The target is a ferritin-like domain-containing protein from a Peptococcaceae bacterium.

Target sequence: MDKQTIQRFKQIYELERFMIAFCMSQLSSTEDKFYHLAFSKIVETEKKHARFFANKLAENDISVPRLTANIAKLAGSIMGEALELSGPTITCKTGVAVGKKLLIAYHELLQDITKDPEIAELEEKFLLFLLEEEFHTLWLKNYAERLKQKEYSKNSLIMDDINNHPTLNVNMRWI

Starting binder: ESEIKKIADEIIAAIESDDVDFDDEEKEELIKLLQKAEDAAENGSGDKKRAKLLIYALYIVFVI

All structures and effects on binding here are a prediction model's judgments, and none has been measured.

The first variant gives the binder tryptophan in place of Phe22 and arginine in place of Glu29. Computed binding drops sharply, so the starting design remains the incumbent. In its loop, Trp22 extends beyond the target's Lys93 to Ile90 and Thr94, while Arg29, on helix 2, now hydrogen-bonds to the backbone of target Ser86. These contacts don't explain the loss, though a positive charge may be unwelcome near the target's lysines.

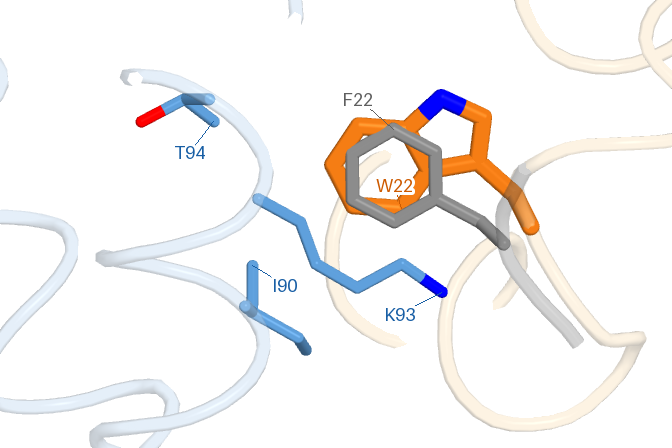
Tryptophan in place of Phe22, with the old side chain gray, the new one orange, and target Ile90, Lys93 and Thr94 blue. These views use one predicted model apiece and draw its polar contacts as dashes; the description keeps to bonds found in a majority of the models.

Glutamine in place of Leu54 and phenylalanine in place of Tyr56, both on helix 3, make the binder less likely to bind, by the model. Leu54 lies against the target's Ile78, Met79 and Ala82, whereas Gln54 keeps only Ile78. Phe56 meets target Ile71 just as tyrosine does, so the likelier cause is a polar amide on a greasy surface.

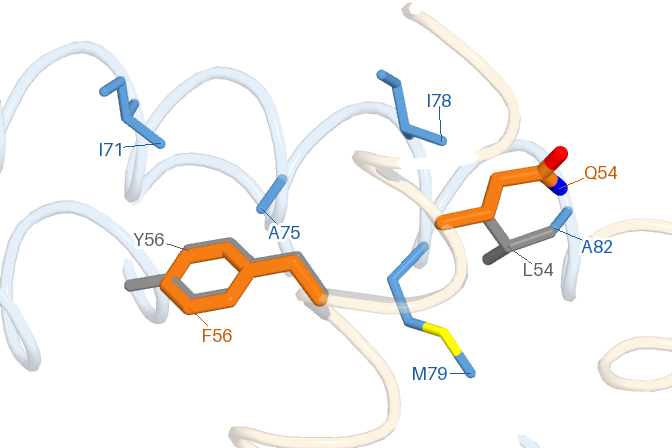
Glutamine in place of Leu54 and phenylalanine in place of Tyr56, with target Ile71, Ile78, Met79 and Ala82.

Serine in place of Asp23, together with glutamine in place of Leu58, is predicted to diminish binding greatly. The salt bridge from Asp23 to target Lys148 disappears, as does the one from the binder's Glu26. Gln58 still touches target Met79, but offers it a polar partner. Either change could be costly.

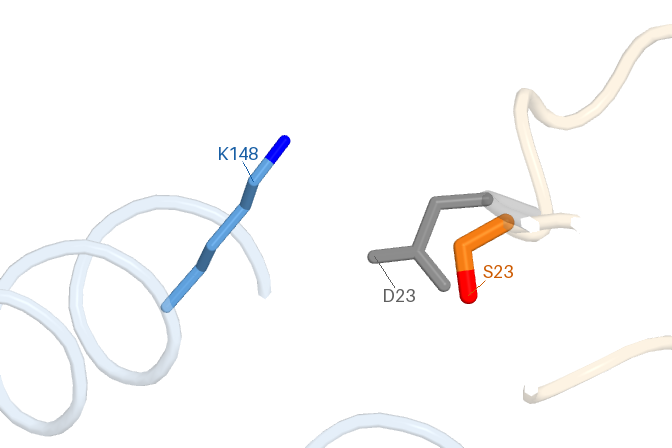
Serine in place of Asp23, with target Lys148.

With alanine in place of Asp21 and proline in place of Ala57, computed binding plunges. The model can no longer place the binder reliably. In the incumbent, the backbone of Asp21 hydrogen-bonds to target Lys93, and Ala57 nestles among target Phe18, Ala75 and Met79. Alanine could still make that backbone bond, so suspicion falls on the proline, which may distort helix 3.

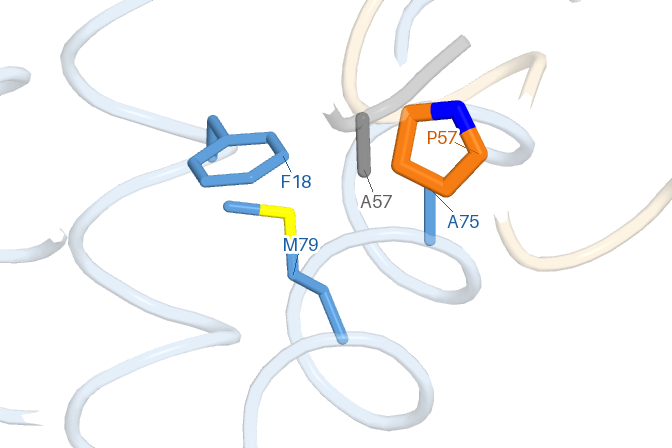
Proline in place of Ala57, with target Phe18, Ala75 and Met79.

Next come asparagine in place of Ala57 and isoleucine in place of Leu58. The model rates this variant far less likely to bind and finds no convincing docked position. Asparagine plausibly crowds alanine's nonpolar niche, although the branched isoleucine may also fit poorly against target Met79.

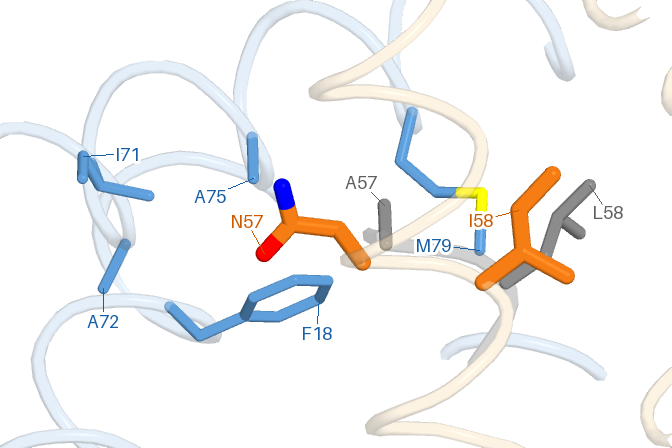
Asparagine in place of Ala57 and isoleucine in place of Leu58, with target Phe18, Ala75 and Met79.

Arginine in place of Ala57 and leucine in place of Ile64 send computed binding steeply down. The binder's placement is again uncertain. Ile64 reaches target Lys101 through its backbone, which leucine shares. The long, charged arginine is the stronger suspect, suggesting that position 57 needs to stay small and helix-friendly.

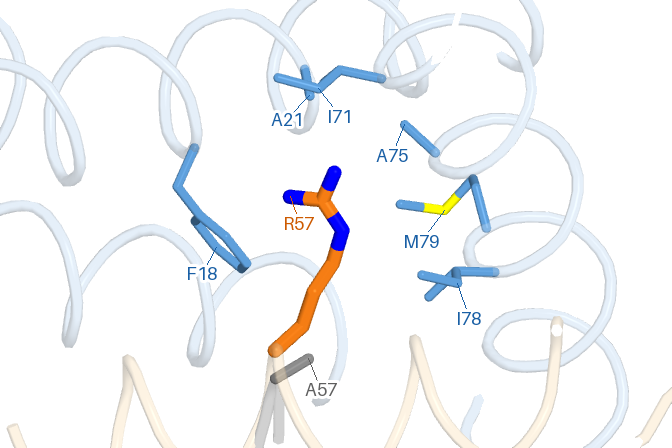
Arginine in place of Ala57, with target Phe18, Ala75 and Met79.

A variant with proline in place of both Asp23 and Glu26 is much less likely to bind, by the model. No dependable complex emerges. Both acids pair with target Lys148 in the incumbent, and Glu26 also pairs with target Lys93. The prolines remove those charges and may strain the turn into helix 2.

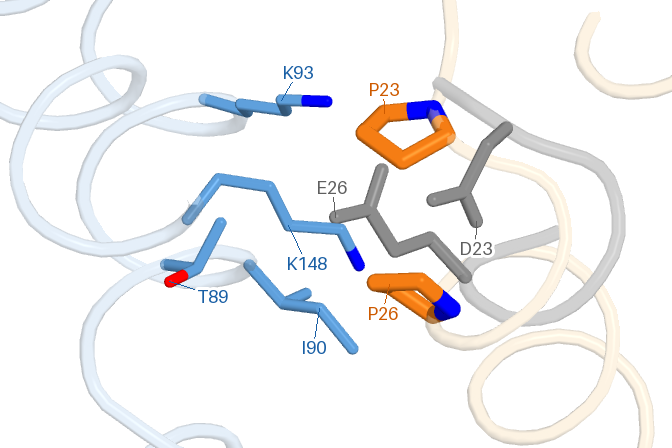
Proline in place of Asp23 and Glu26, overlaid on the incumbent's pose, with target Ile90, Lys93 and Lys148.

Glutamate in place of Asp21 and tryptophan in place of Leu53 are predicted to diminish binding severely. Yet Glu21 keeps the backbone bond and adds contact with target Val96 and a salt bridge to target Lys100. Trp53 spreads from the target's Ile78 onto Ile71 and Leu74. The contacts leave this outcome unexplained, a reminder that touching more of the target guarantees nothing.

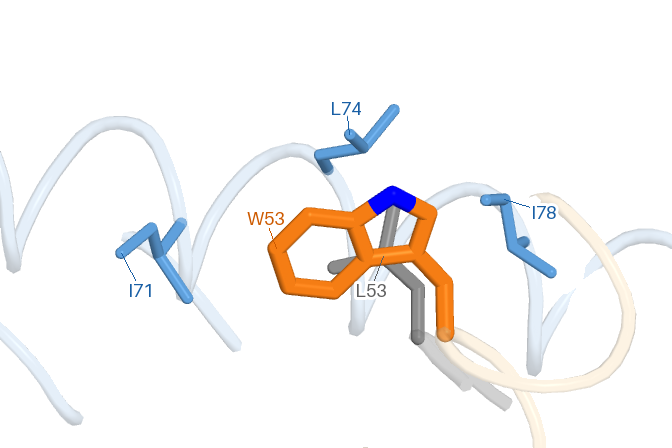
Tryptophan in place of Leu53, with target Ile71, Leu74 and Ile78.

When the binder takes histidine in place of Phe22 and alanine in place of Ile60, computed binding falls a long way. His22 still rests against target Lys93, but Ala60 gives up isoleucine's contact with target Phe18. The binder's Glu29 also loses target Ser86, and its Tyr56 loses target Ile71. Despite small gains elsewhere, trimming this hydrophobic support may unsettle the wider interface.

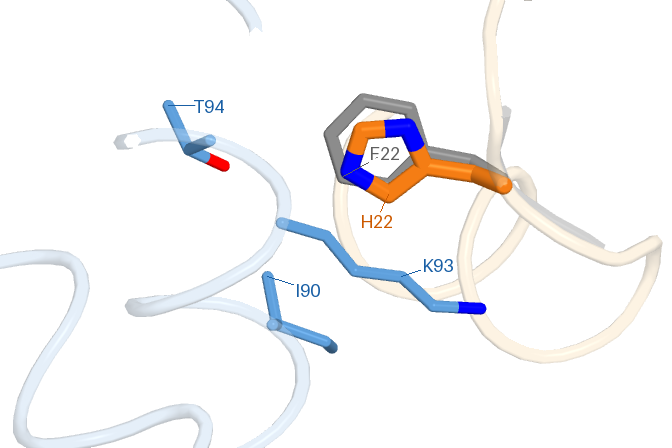
Histidine in place of Phe22, with target Ile90, Lys93 and Thr94.

Aspartate in place of Val61 and glutamine in place of Val63 leave the binder far less likely to bind, by the model. It has no well-defined seat on the target. Val63 only grazes target Lys101, but Val61 sits among target Phe18, Met79 and Thr94, where burying a charge is probably expensive.

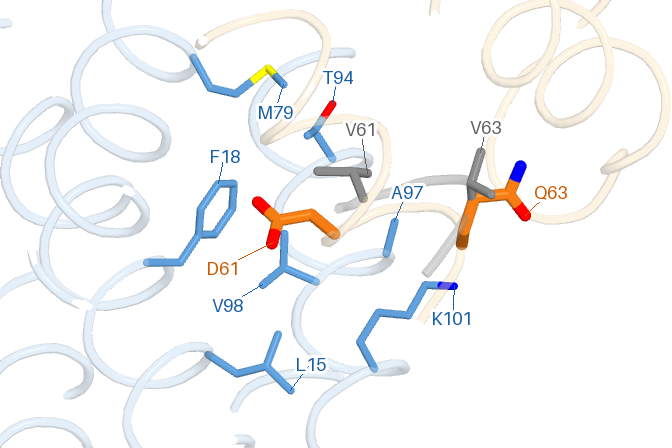
Aspartate in place of Val61 and glutamine in place of Val63, overlaid on the incumbent's pose, with target Phe18, Met79, Thr94 and Lys101.

Pairing tryptophan in place of Leu53 with glutamate in place of Phe62 brings a large drop in computed binding. The model cannot settle on an arrangement. The earlier Trp53 variant still docks, so Glu62 may add to the damage. Phe62 hardly reaches target Lys101 and might matter more to the binder's own fold.

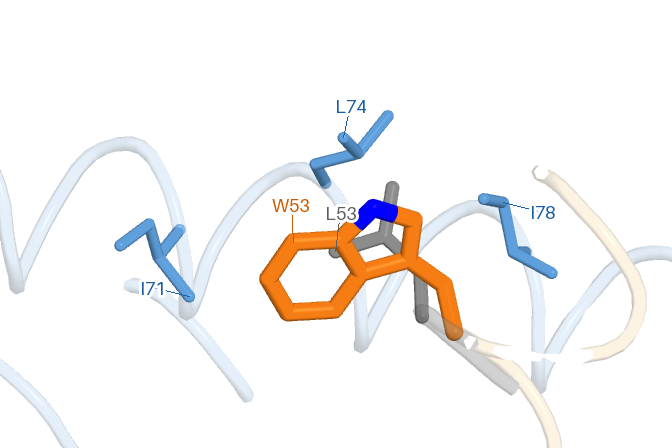
Tryptophan in place of Leu53, with target Ile71, Leu74 and Ile78.

Phenylalanine in place of Leu58, with proline in place of Val63, is predicted to boost binding. Both edits are carried forward in the new incumbent. Phe58 keeps the contact with target Met79, and aromatic rings often sit well against methionine's sulfur. Pro63 skims target Lys101 as valine does, while the binder's Leu53 gains target Leu74. The ring is a plausible contributor, but the two edits can't be separated.

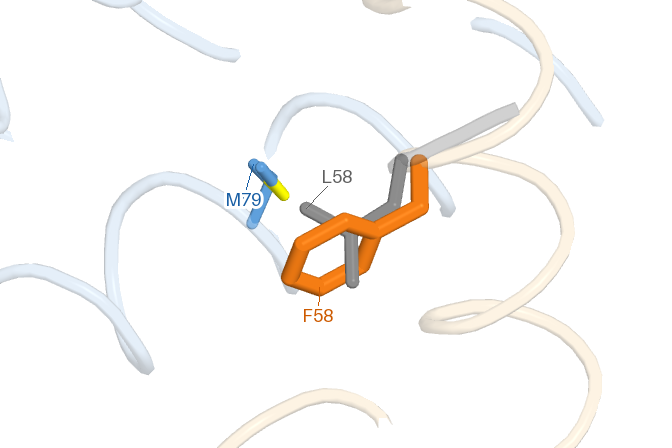
Phenylalanine in place of Leu58, with target Met79.

Computed binding goes down heavily with serine in place of Phe22 and isoleucine in place of Glu26. The binder docks differently: Ser22 hydrogen-bonds to target Asn142, and Ile26 lies against target Leu138 and Asn142. Losing both the ring and the acid that engage target Lys93 probably removes an anchor for the original arrangement.

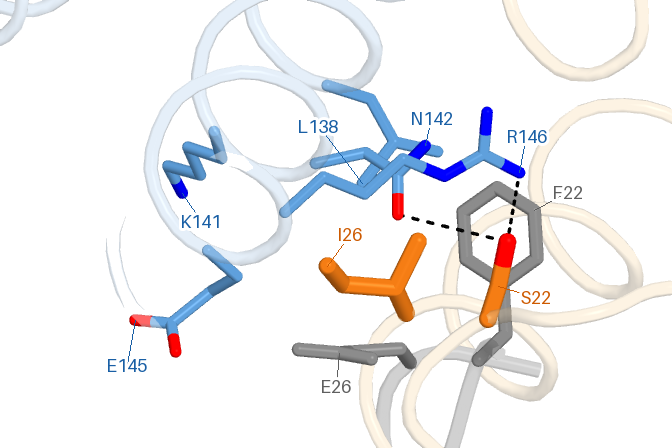
Serine in place of Phe22 and isoleucine in place of Glu26, with the incumbent overlaid on the variant's pose, near target Leu138 and Asn142.

Arginine in place of both Asp21 and Phe62 makes binding much less likely, by the model. Arg21 preserves the backbone bond to target Lys93, but Arg62 brings a positive charge close to target Lys101, and the binder's Val61 loses target Thr94. Repulsion from this lysine-rich surface is a reasonable guess, though glutamate at 62 also features in a poor variant, so losing the ring may count too.

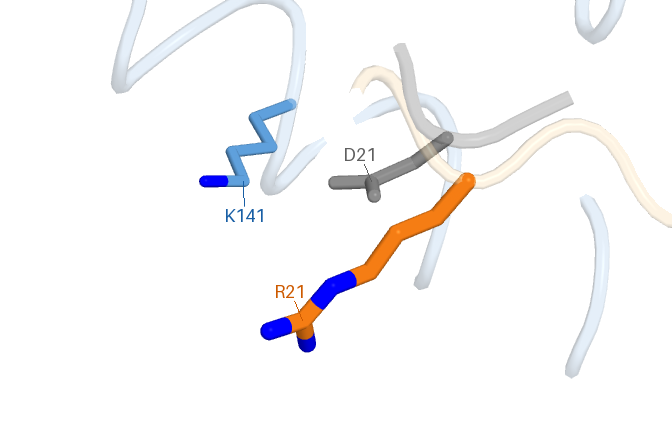
Arginine in place of Asp21, with target Lys141.

Tyrosine in place of Leu33 and proline in place of Ala57 are predicted to diminish binding drastically. The complex becomes too uncertain to read. Tyrosine may be too bulky where Leu33 meets target Ala82, but this is also another variant that loses its footing when Ala57 is replaced.

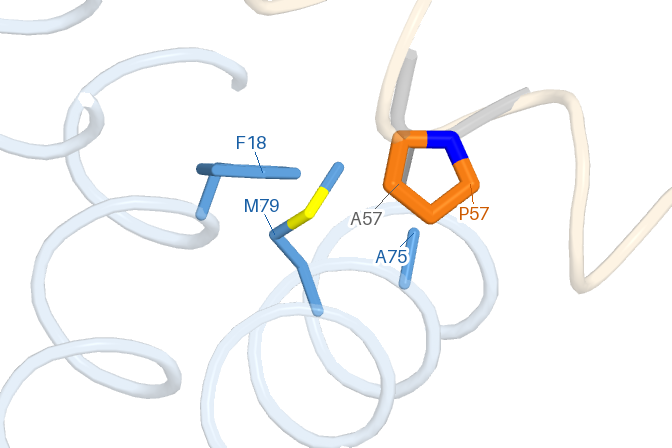
Proline in place of Ala57, with target Phe18, Ala75 and Met79.

With arginine in place of Glu26 and valine in place of Leu33, the model finds binding far less likely. It offers no trustworthy docking. Arginine would face the target's Lys93 and Lys148 with the same charge as theirs, and the shorter valine may fall short of target Ala82.

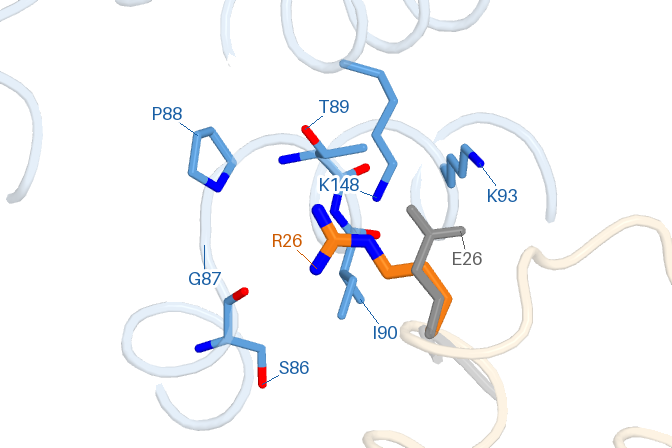
Arginine in place of Glu26, overlaid on the incumbent's pose, with target Ile90, Lys93 and Lys148.

Threonine in place of Glu26 and methionine in place of Leu53 lower computed binding substantially. The binder relocates, with Thr26 hydrogen-bonding to target His165 and Met53 lying among target Glu124, Leu127, Leu128 and Trp174. Every variant lacking Glu26 has moved or lost its position, which suggests that this acid helps hold the binder in place.

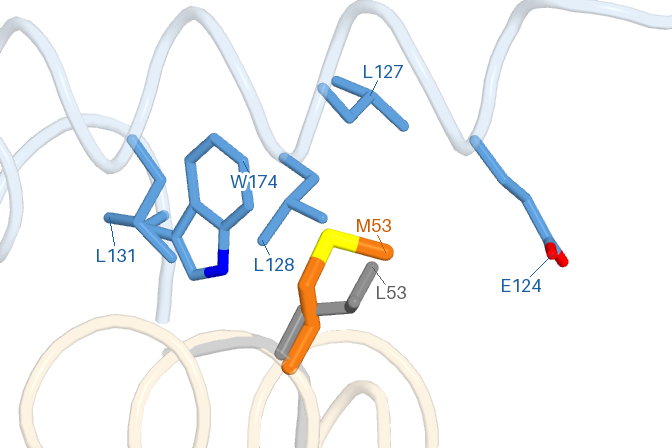
Methionine in place of Leu53, with the incumbent overlaid on the variant's pose, near target Glu124, Leu127, Leu128 and Trp174.

For glutamate in place of Phe22 and leucine in place of Tyr56, computed binding is far lower. The model is unsure where the binder belongs. An acid might seem to suit target Lys93, but phenylalanine probably serves by covering that lysine's hydrocarbon stem. Leu56 could also be a poorer match for target Ile71.

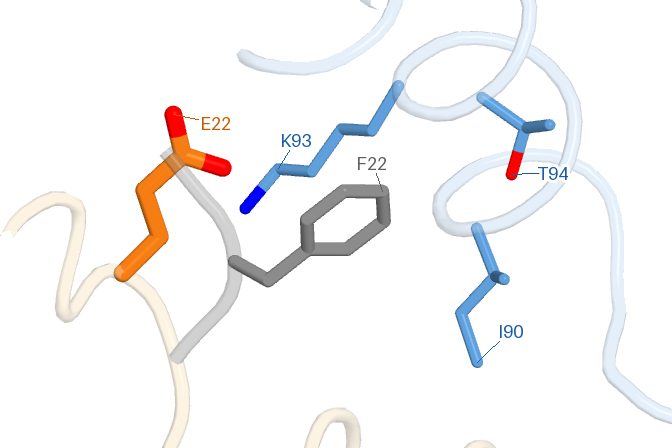
Glutamate in place of Phe22, overlaid on the incumbent's pose, with target Ile90, Lys93 and Thr94.

Alanine in place of Asp18 and valine in place of Pro63 make the binder more likely to bind, by the model. This variant becomes the incumbent. The restored Val63 still only brushes target Lys101, and the binder's residue 18 has no lasting target contact in either form. Next door, however, Asp19 gains a salt bridge and a backbone hydrogen bond to target Lys100, and Val20 gains target Lys93. Alanine may help indirectly by letting the loop settle closer.

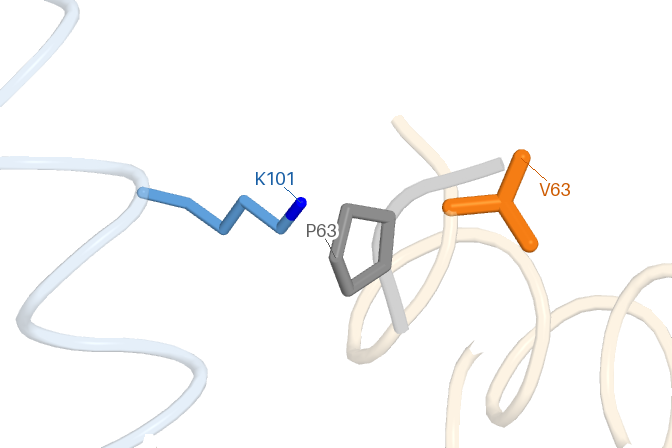
Valine in place of Pro63, with target Lys101.

That design is the best overall. It differs from the start only by alanine in place of Asp18 and phenylalanine in place of Leu58, and is predicted to bind better, with a confidently modelled interface.

Final binder: ESEIKKIADEIIAAIESADVDFDDEEKEELIKLLQKAEDAAENGSGDKKRAKLLIYAFYIVFVI

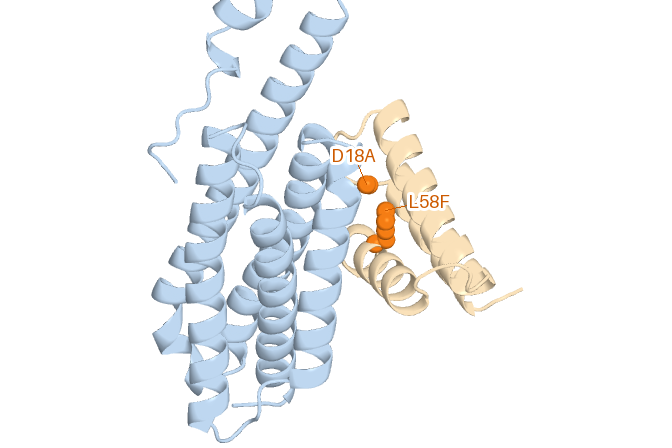
The final complex, with the target pale blue, the binder pale orange, and the side chains that differ from the start as orange spheres.

Since the edits come in pairs, preferences at single positions remain inferences. The predictions favor a nonpolar face on the binder's helix 3, laid against the target's Phe18, Ile71, Leu74, Ala75, Ile78 and Met79. That means a small alanine at binder position 57, medium aliphatic side chains at 53, 54, 60 and 61, and aromatic rings at 56 and 58, with Leu33 from helix 2 covering target Ala82.

Alongside that face, they favor binder acids opposite the target's lysines: Glu26 for Lys93 and Lys148, Asp23 for Lys148, and Asp19 for Lys100. The binder's Phe22 against target Lys93, Glu29 at target Ser86, and Phe62 also look worth keeping. The predictions argue against positive charges near those lysines, polar groups in the greasy patch, proline within the contacting stretches of helix, and oversized side chains added just to touch more of the target.